# Mutating a minibinder against phage tail protein GpE+E

The target, GpE+E from Pseudomonadota, was represented by this sequence: MSQTPKTVTIPLEEPILRGEQKIDQLTLRRPQAGELRGVRLAELTNGDVGAVLAVLPRISSPILTPTEAAELDPVDLAAATSEIIGFFMTKPQRQELEARKSSY

The starting binder had 75 residues: SAEIIRQIEQLKRFREGFLVIPGAFEKKVQEKIDEGVSEKDVQRYIKRFNKHARKNYDQINIMIETLEAELAALN

Computed backbone of the complex, before any changes:
Amino acid sequence: MSQTPKTVTIPLEEPILRGEQKIDQLTLRRPQAGELRGVRLAELTNGDVGAVLAVLPRISSPILTPTEAAELDPVDLAAATSEIIGFFMTKPQRQELEARKSSY
Amino acid sequence: SAEIIRQIEQLKRFREGFLVIPGAFEKKVQEKIDEGVSEKDVQRYIKRFNKHARKNYDQINIMIETLEAELAALN
Repeated sequence: MSQTPKTVTIPLEEPILRGEQKIDQLTLRRPQAGELRGVRLAELTNGDVGAVLAVLPRISSPILTPTEAAELDPVDLAAATSEIIGFFMTKPQRQELEARKSSY
Repeated sequence: SAEIIRQIEQLKRFREGFLVIPGAFEKKVQEKIDEGVSEKDVQRYIKRFNKHARKNYDQINIMIETLEAELAALN
């Protein structure tokens, strides 16, 4: 029995500017099958940057343009990559991840 | 079995590549210093990056260990 969060919200280190709008966070959701078209699932689950940048604009709220995704700050890309990998981890794997974080 | 081995090798390559891609991060840190961002805020930025990088490293290692255990069970 595997349970993943439906959405996660990432505060942006570098806000995205759209005219007068300032987007300072992204909400990501687990990708649906249609959103994986043209993307190799194995590369996405491994955190491949190209696969992440292809999927990220499709699963974010607000929806990003490909240019906005490609221009993300290194901190924000790393955070988004972690959350995307997390959508494909099993419950035991996520529990092990939390145990390692706690061991410090 | 051959597929599992290939997946493990891909994960190991990604893990090593992730650890050695600090250039964009380092350039951004230097830009913040050049722009006059406070030392405290630069350190917060560095800490935030390292937190995510550590999490990614742990996620990849757990995936590798899971696949290695599956491979061992086939032997």

The site lay mostly on target helices. It combined acidic residues (E13, E14, D48, D73), nonpolar surfaces (P74, V75, A78, I85, M89, L97) and a basic edge (R100, K101). The binder's third helix supplied most of the initial contacts.

All structures and outcomes here were computed, not measured. Each round mutated the template, meaning the best design so far. Residues belong to the binder unless identified as the target's.

## Round 1: L11Q + R48Y + K55P

L11, in the first helix, touched target N46. In the third helix, R48 and K55 formed salt bridges with target E13 and E83, respectively. The predicted affinity conferred by these mutations trailed far behind the template's.

No reliable binding arrangement emerged. Proline may have disrupted the helix, and both salt-bridging side chains were gone.

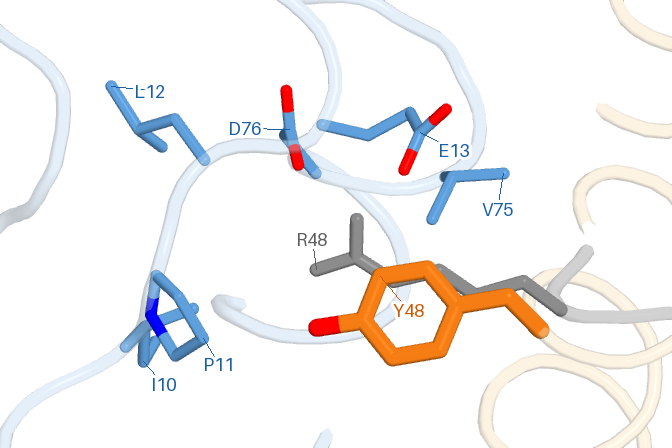
R48Y is shown near target E13 and V75, with the old side chain gray, the new one orange and target residues blue. Dashes in these pictures mark polar contacts in a single prediction; some don't hold up in repeat predictions, and the text doesn't count them.

## Round 2: F14Y + F25H + K55E

F14 rested against target N46 and D48, F25 grazed target P74, and K55 paired with target E83. The predicted outcome for binding was an improvement, and this design became the template.

Y14 added a hydrogen bond to target D48, H25 remained peripheral, and E55 formed a salt bridge with target K101. Either new polar interaction could have helped.

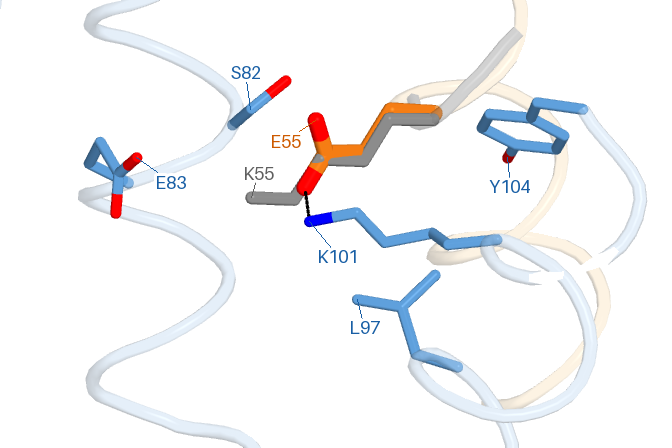
K55E is shown near target E83 and K101.

## Round 3: F18L + E55D

The loop residue F18 lay against target G47 and T81, while E55 touched target S82 and K101. The mutant was expected to bind far less avidly than the template.

L18 made no lasting contact, and Y14 lost its hydrogen bond. D55 kept the salt bridge and hydrogen-bonded to target Y104, but left target S82. Retaining the charge apparently was not enough.

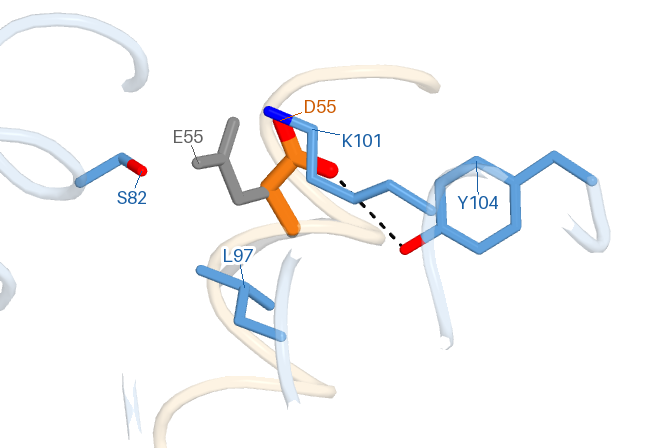
E55D is shown near target S82, K101 and Y104.

## Round 4: F18Y + Y45D

F18 was again replaced, along with Y45, which covered target E13, D73 and V75 and hydrogen-bonded to that aspartate. Predicted affinity fell far short of the template's.

Y18 hydrogen-bonded to the backbone of target G47. D45 put a negative charge beside target E13 and D73, and K28 lost its salt bridge to the latter. Repulsion was a likely cause.

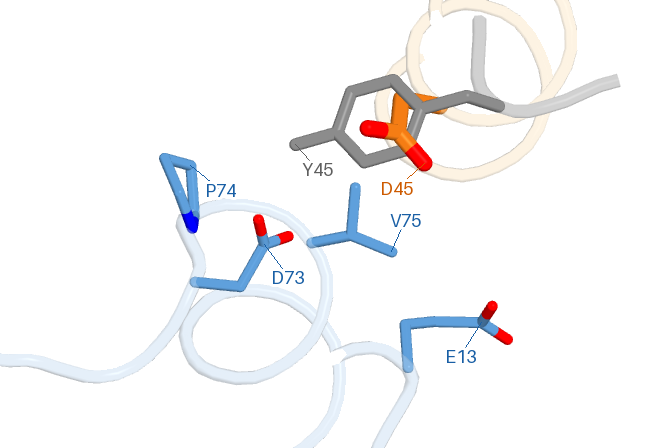
Y45D is shown near target E13, D73 and V75.

## Round 5: H25G + F49M + E55R

H25 brushed target P74, F49 sat against target P74 and V75, and E55 paired with target K101. The modelled outcome was a decline in binding.

G25 and M49 kept similar contacts. R55 found a salt bridge with target E98 but brought positive charge near target K101, which may have offset it.

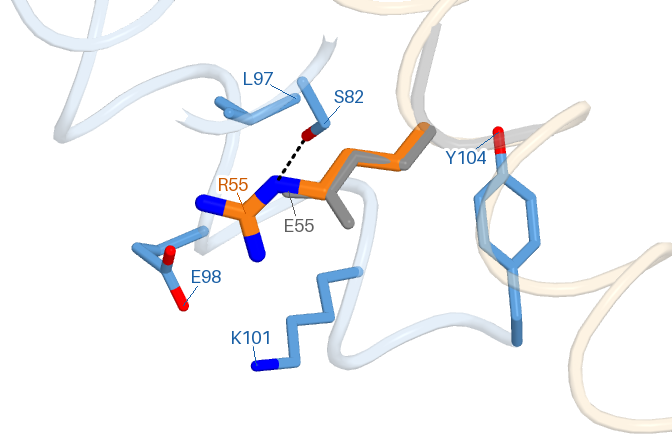
E55R is shown near target E98 and K101.

## Round 6: F18Y + K32E + E55V

Besides the loop's F18, this round replaced two salt-bridging residues: K32, facing target E13 and E14, and E55, facing target K101. The mutant was predicted to bind less avidly than the template.

Y18 and E32 made no persistent contacts, while V55 lay against target L97 and K101. Reversing a charge beside the acidic patch probably contributed.

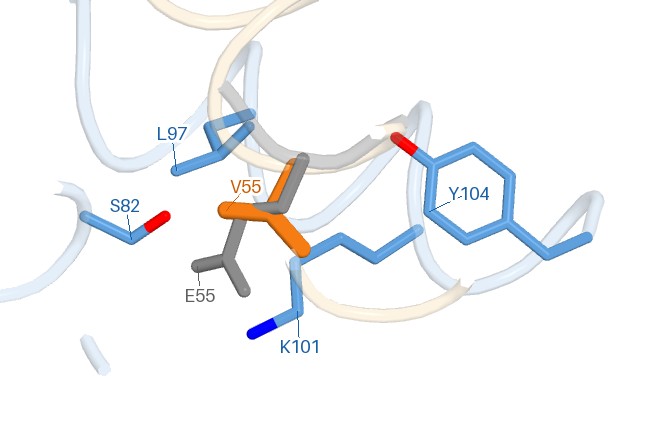
E55V is shown near target L97 and K101.

## Round 7: F18I + V20Q + E55Q

In the loop, F18 touched target G47 and T81, whereas V20 had no regular partner. E55 paired with target K101. The computed affinity roughly equalled that of the template, which was retained.

Neither I18 nor Q20 engaged the target, but Q55 touched target S82, L97 and K101. Y14 lost its hydrogen bond, while R44 gained a salt bridge to target E13. Neither the F18 ring nor the E55 charge appeared indispensable.

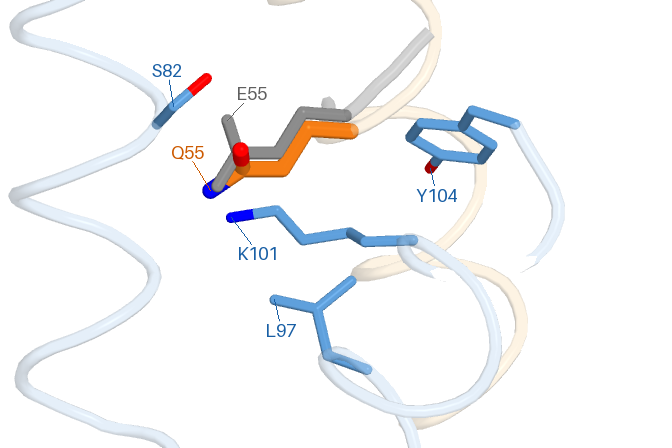
E55Q is shown near target S82, L97 and K101.

## Round 8: E55I + D58K

E55 paired with target K101, while D58, one turn along, touched target R100 and hydrogen-bonded to target Y104. The predicted result was weaker binding.

I55 made only glancing contacts, and K58 hydrogen-bonded to the backbone of target R100. Removing both acids and adding a lysine probably suited this basic edge poorly.

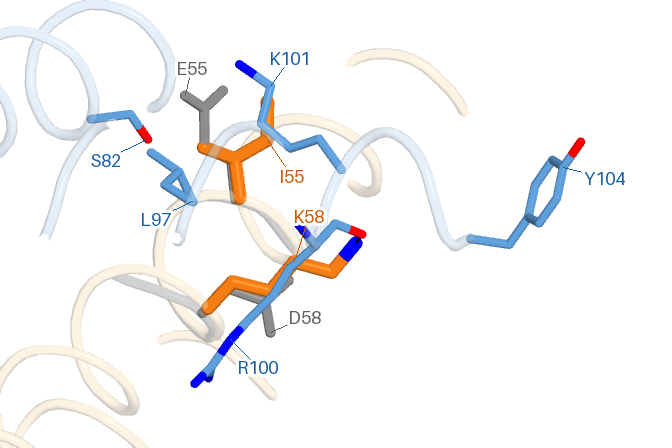
E55I and D58K are shown near target R100, K101 and Y104.

## Round 9: Y14H + F49Y

Y14 hydrogen-bonded to target D48, and F49 lay against target P74 and V75. The mutant was expected to bind about as avidly as the template, which stayed in place.

H14 hydrogen-bonded to the backbone of target N46 instead. Y49 kept the old contacts and also reached target A78. Similar rings seemed able to do similar jobs.

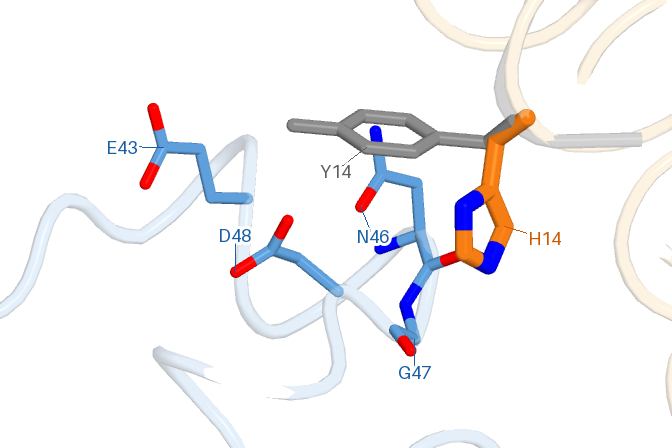
Y14H is shown near target N46, G47 and D48.

## Round 10: Q7R + F18P + Q59I

Q7 had no regular partner, and F18 touched target G47 and T81. Q59 lay among target I85, M89 and L97, hydrogen-bonding to the backbone of target S82. The predicted affinity exceeded the template's, and all three mutations were carried forward.

R7 hydrogen-bonded to target T45 and N46. P18 only grazed target V49, but neighboring L19 now met target A78, and V20 met target P74 and L77. I59 put a nonpolar side chain into largely nonpolar surroundings. Any of these changes might explain the gain.

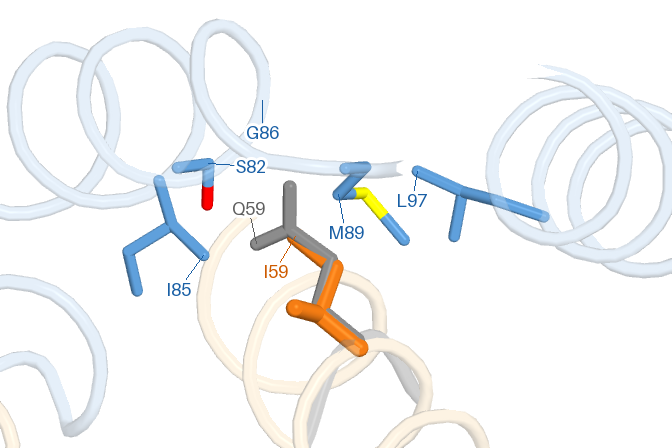
Q59I is shown near target I85, M89 and L97.

## Round 11: K28N + R48V + F49Y

K28 formed salt bridges with target E14 and D73. R48 paired with target E13 and hydrogen-bonded to the backbone of target P11, while F49 covered target P74, V75 and A78. Modelled binding declined.

N28 touched target P74, V48 touched target E13 and V75, and Y49 no longer reached target A78. Since F49Y had been tolerated earlier, the lost salt bridges were the likelier cause.

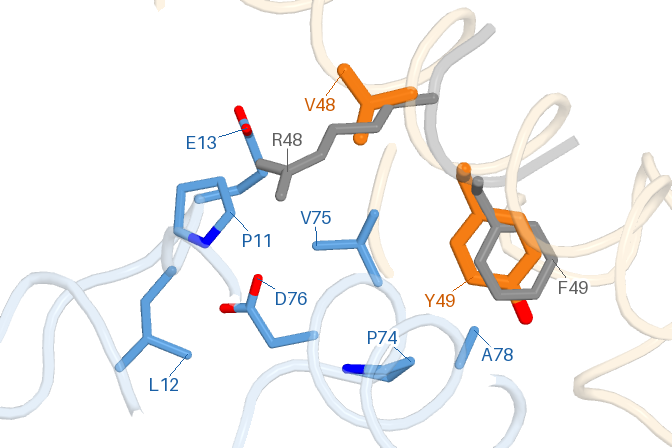
R48V and F49Y are shown near target E13, P74 and V75.

## Round 12: R7H + R54Y

R7 touched target A42 and hydrogen-bonded to target T45 and N46. R54 lay against target Y104. The mutant was predicted to bind much less avidly than the template.

H7 retained only the bond to target N46, Y54 preserved the old contacts, and V20 left target P74 and L77. Histidine's shorter reach may have mattered, though these changes did not clearly explain so large a drop.

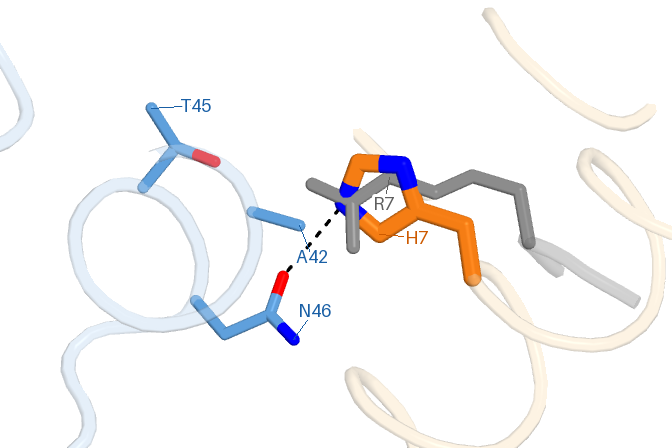
R7H is shown near target A42, T45 and N46.

## Round 13: P18D + I59V

P18 skimmed target V49, and I59 fitted against target S82, I85, M89 and L97. The expected affinity trailed that of the template.

D18 had no lasting partner, nearby L19 and V20 lost contacts, and V59 no longer reached target S82. A looser loop or a less fully filled hydrophobic patch could have been responsible.

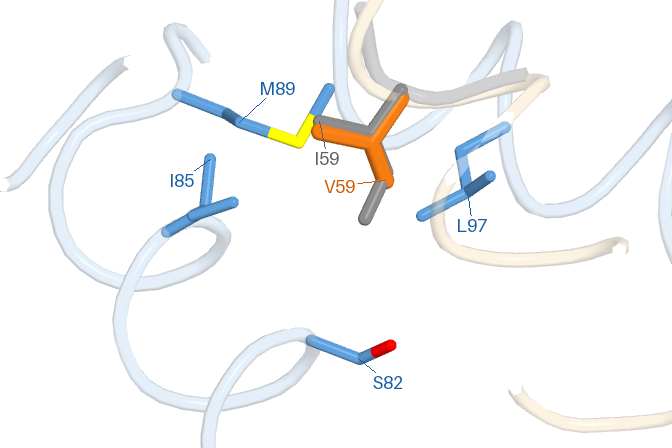
I59V is shown near target S82, I85, M89 and L97.

## Round 14: L19V + T66I

L19 touched target A78, and T66, late in the third helix, hydrogen-bonded to target Q93. The computed outcome was a decline in binding.

Both replacements kept their neighbors, but I66 could not form the hydrogen bond, a plausible cost. L11 also lost contact with target N46.

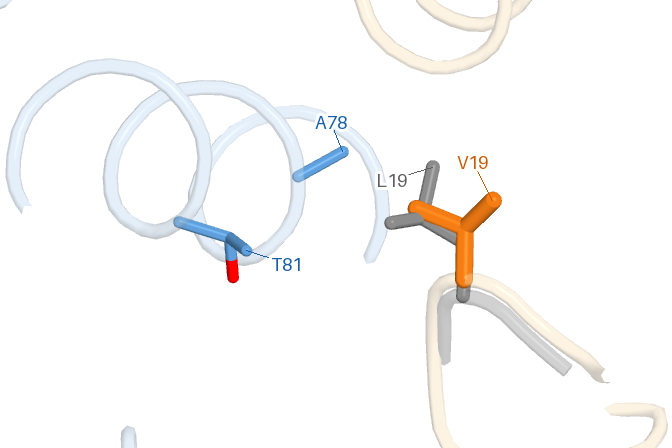
L19V is shown near target A78 and T81.

## Round 15: Y14T + R44A + I62V

Y14 hydrogen-bonded to target D48, R44 paired with target E13, and I62 lay against target Q93, E96, L97 and R100. The mutant was expected to bind less avidly than the template.

V62 kept the same neighbors, but T14 no longer reached target D48 and A44 made no salt bridge. Those losses offered the simplest explanation.

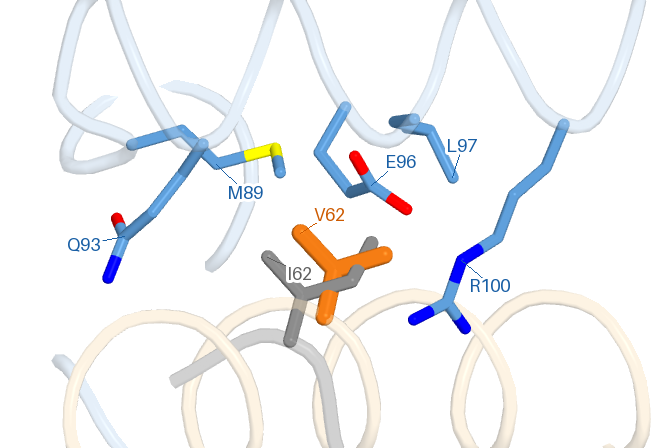
I62V is shown near target Q93, E96, L97 and R100.

## Round 16: L19A + D58A

L19 rested on target A78, while D58 touched target R100 and hydrogen-bonded to target Y104. Predicted affinity fell well below the template's.

A19 only brushed target V49 and T81. A58 touched target Y104 without a hydrogen bond, and R54 lost that partner altogether. Trimming both side chains probably loosened two separate regions.

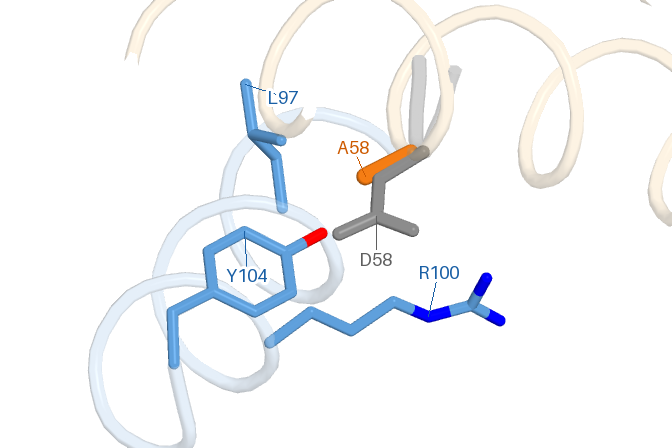
D58A is shown near target R100 and Y104.

## Round 17: I21P + N56A

The loop residue I21 had no consistent target contact, and N56 hydrogen-bonded to target S82. The predicted outcome was improved binding, and this design became the template.

P21 settled against target V49, and A56 against target S82. Proline may have steadied the loop, while alanine favors helices and may have fitted more easily.

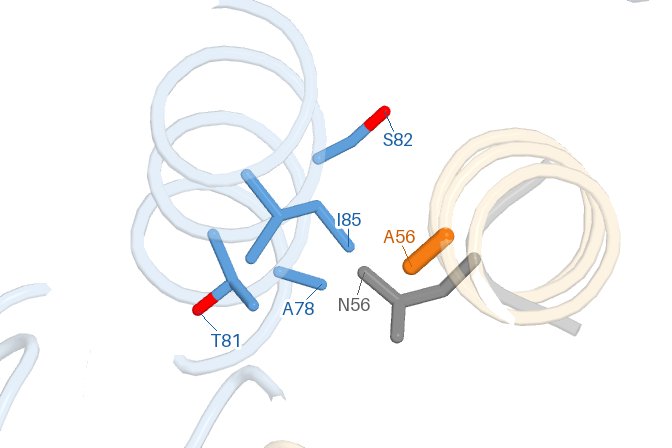
N56A is shown near target T81, S82 and I85.

## Round 18: Y14L + E55L

Y14 touched target N46 and hydrogen-bonded to target D48. E55 paired with target K101, although it also lay near the like-charged target E83. The mutant was predicted to bind far less avidly than the template.

L14 touched only target N46, and L55 only target K101. Both positions apparently preferred side chains capable of polar interactions.

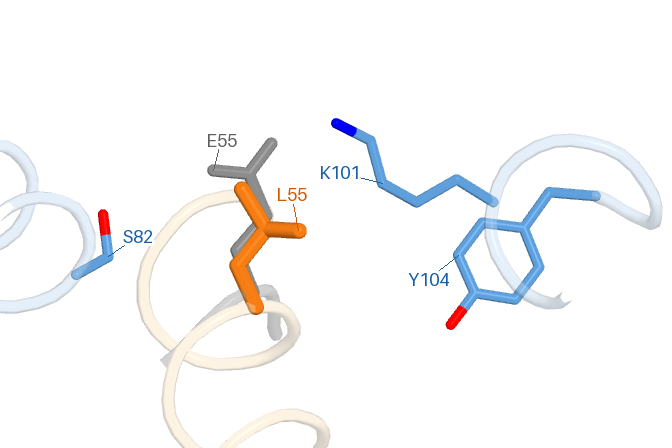
E55L is shown near target S82, K101 and Y104.

## Round 19: R48Y + A56S + I62Y

R48 engaged target P11, E13 and V75, A56 touched target S82, and I62 lay against target Q93, E96, L97 and R100. The modelled affinity trailed the template's by a wide margin.

Y48 kept only target V75, S56 made slight contacts, and Y62 traded target L97 for M89. E55 lost its salt bridge as well. The missing charge pairs and the bulky ring at 62 were all plausible causes.

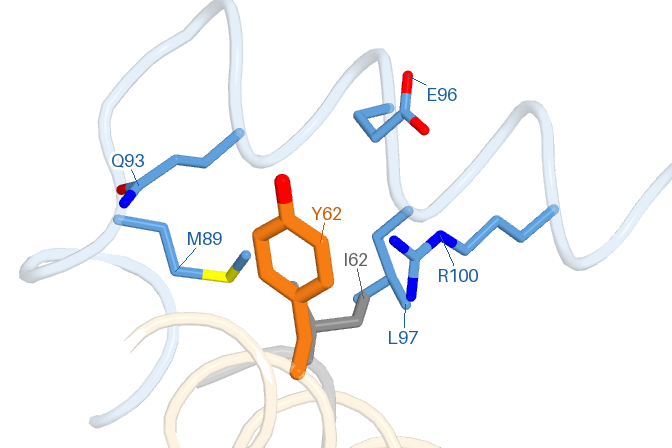
I62Y is shown near target M89, Q93, L97 and R100.

## The final design

The best design came from round 17 and carried Q7R + F14Y + F18P + I21P + F25H + K55E + N56A + Q59I. Its interface was confidently modelled, and its predicted binding far exceeded that of the starting binder.

Its sequence was: SAEIIRRIEQLKRYREGPLVPPGAHEKKVQEKIDEGVSEKDVQRYIKRFNKHAREAYDIINIMIETLEAELAALN

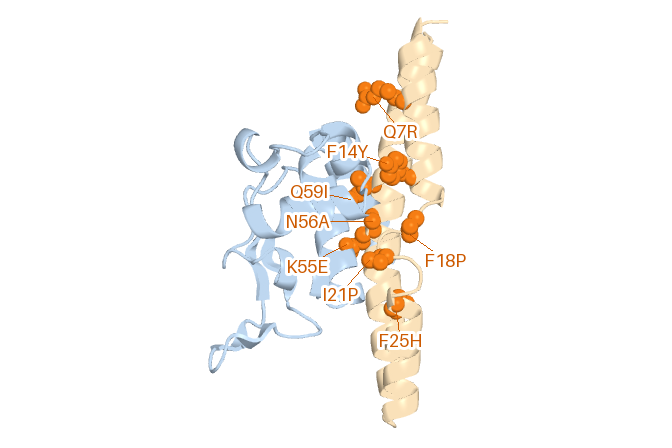
The final complex is shown with the target pale blue, the binder pale orange and side chains that differ from the start as orange spheres.

## What the target favored

Because mutations always came in groups, preferences at single positions remained inferences.

At the target's acidic patch (E13, E14, D73), the predictions favored basic binder residues at 28, 32, 44 and 48, with Y45 alongside. At the target's basic edge (R100, K101, Y104), they favored aspartate at 58 and glutamate at 55, where glutamine was also tolerated. E65 kept a salt bridge to target R100 but was never varied.

Between these regions, the predictions favored an aromatic ring at 49 over target P74 and V75, a small alanine at 56, and isoleucines at 59 and 62 around target L97. Peripheral hydrogen bonds came from a polar ring at 14, beside target N46 and D48, and from T66, beside target Q93. Prolines at 18 and 21 accompanied gains, as did R7, although only P21 of these made a consistent contact in the final model.

The predictions argued against acids facing the acidic patch, bases facing the basic edge, aliphatic residues at 14 or 55, shortened side chains at 19, 58 or 59, and proline within the third helix.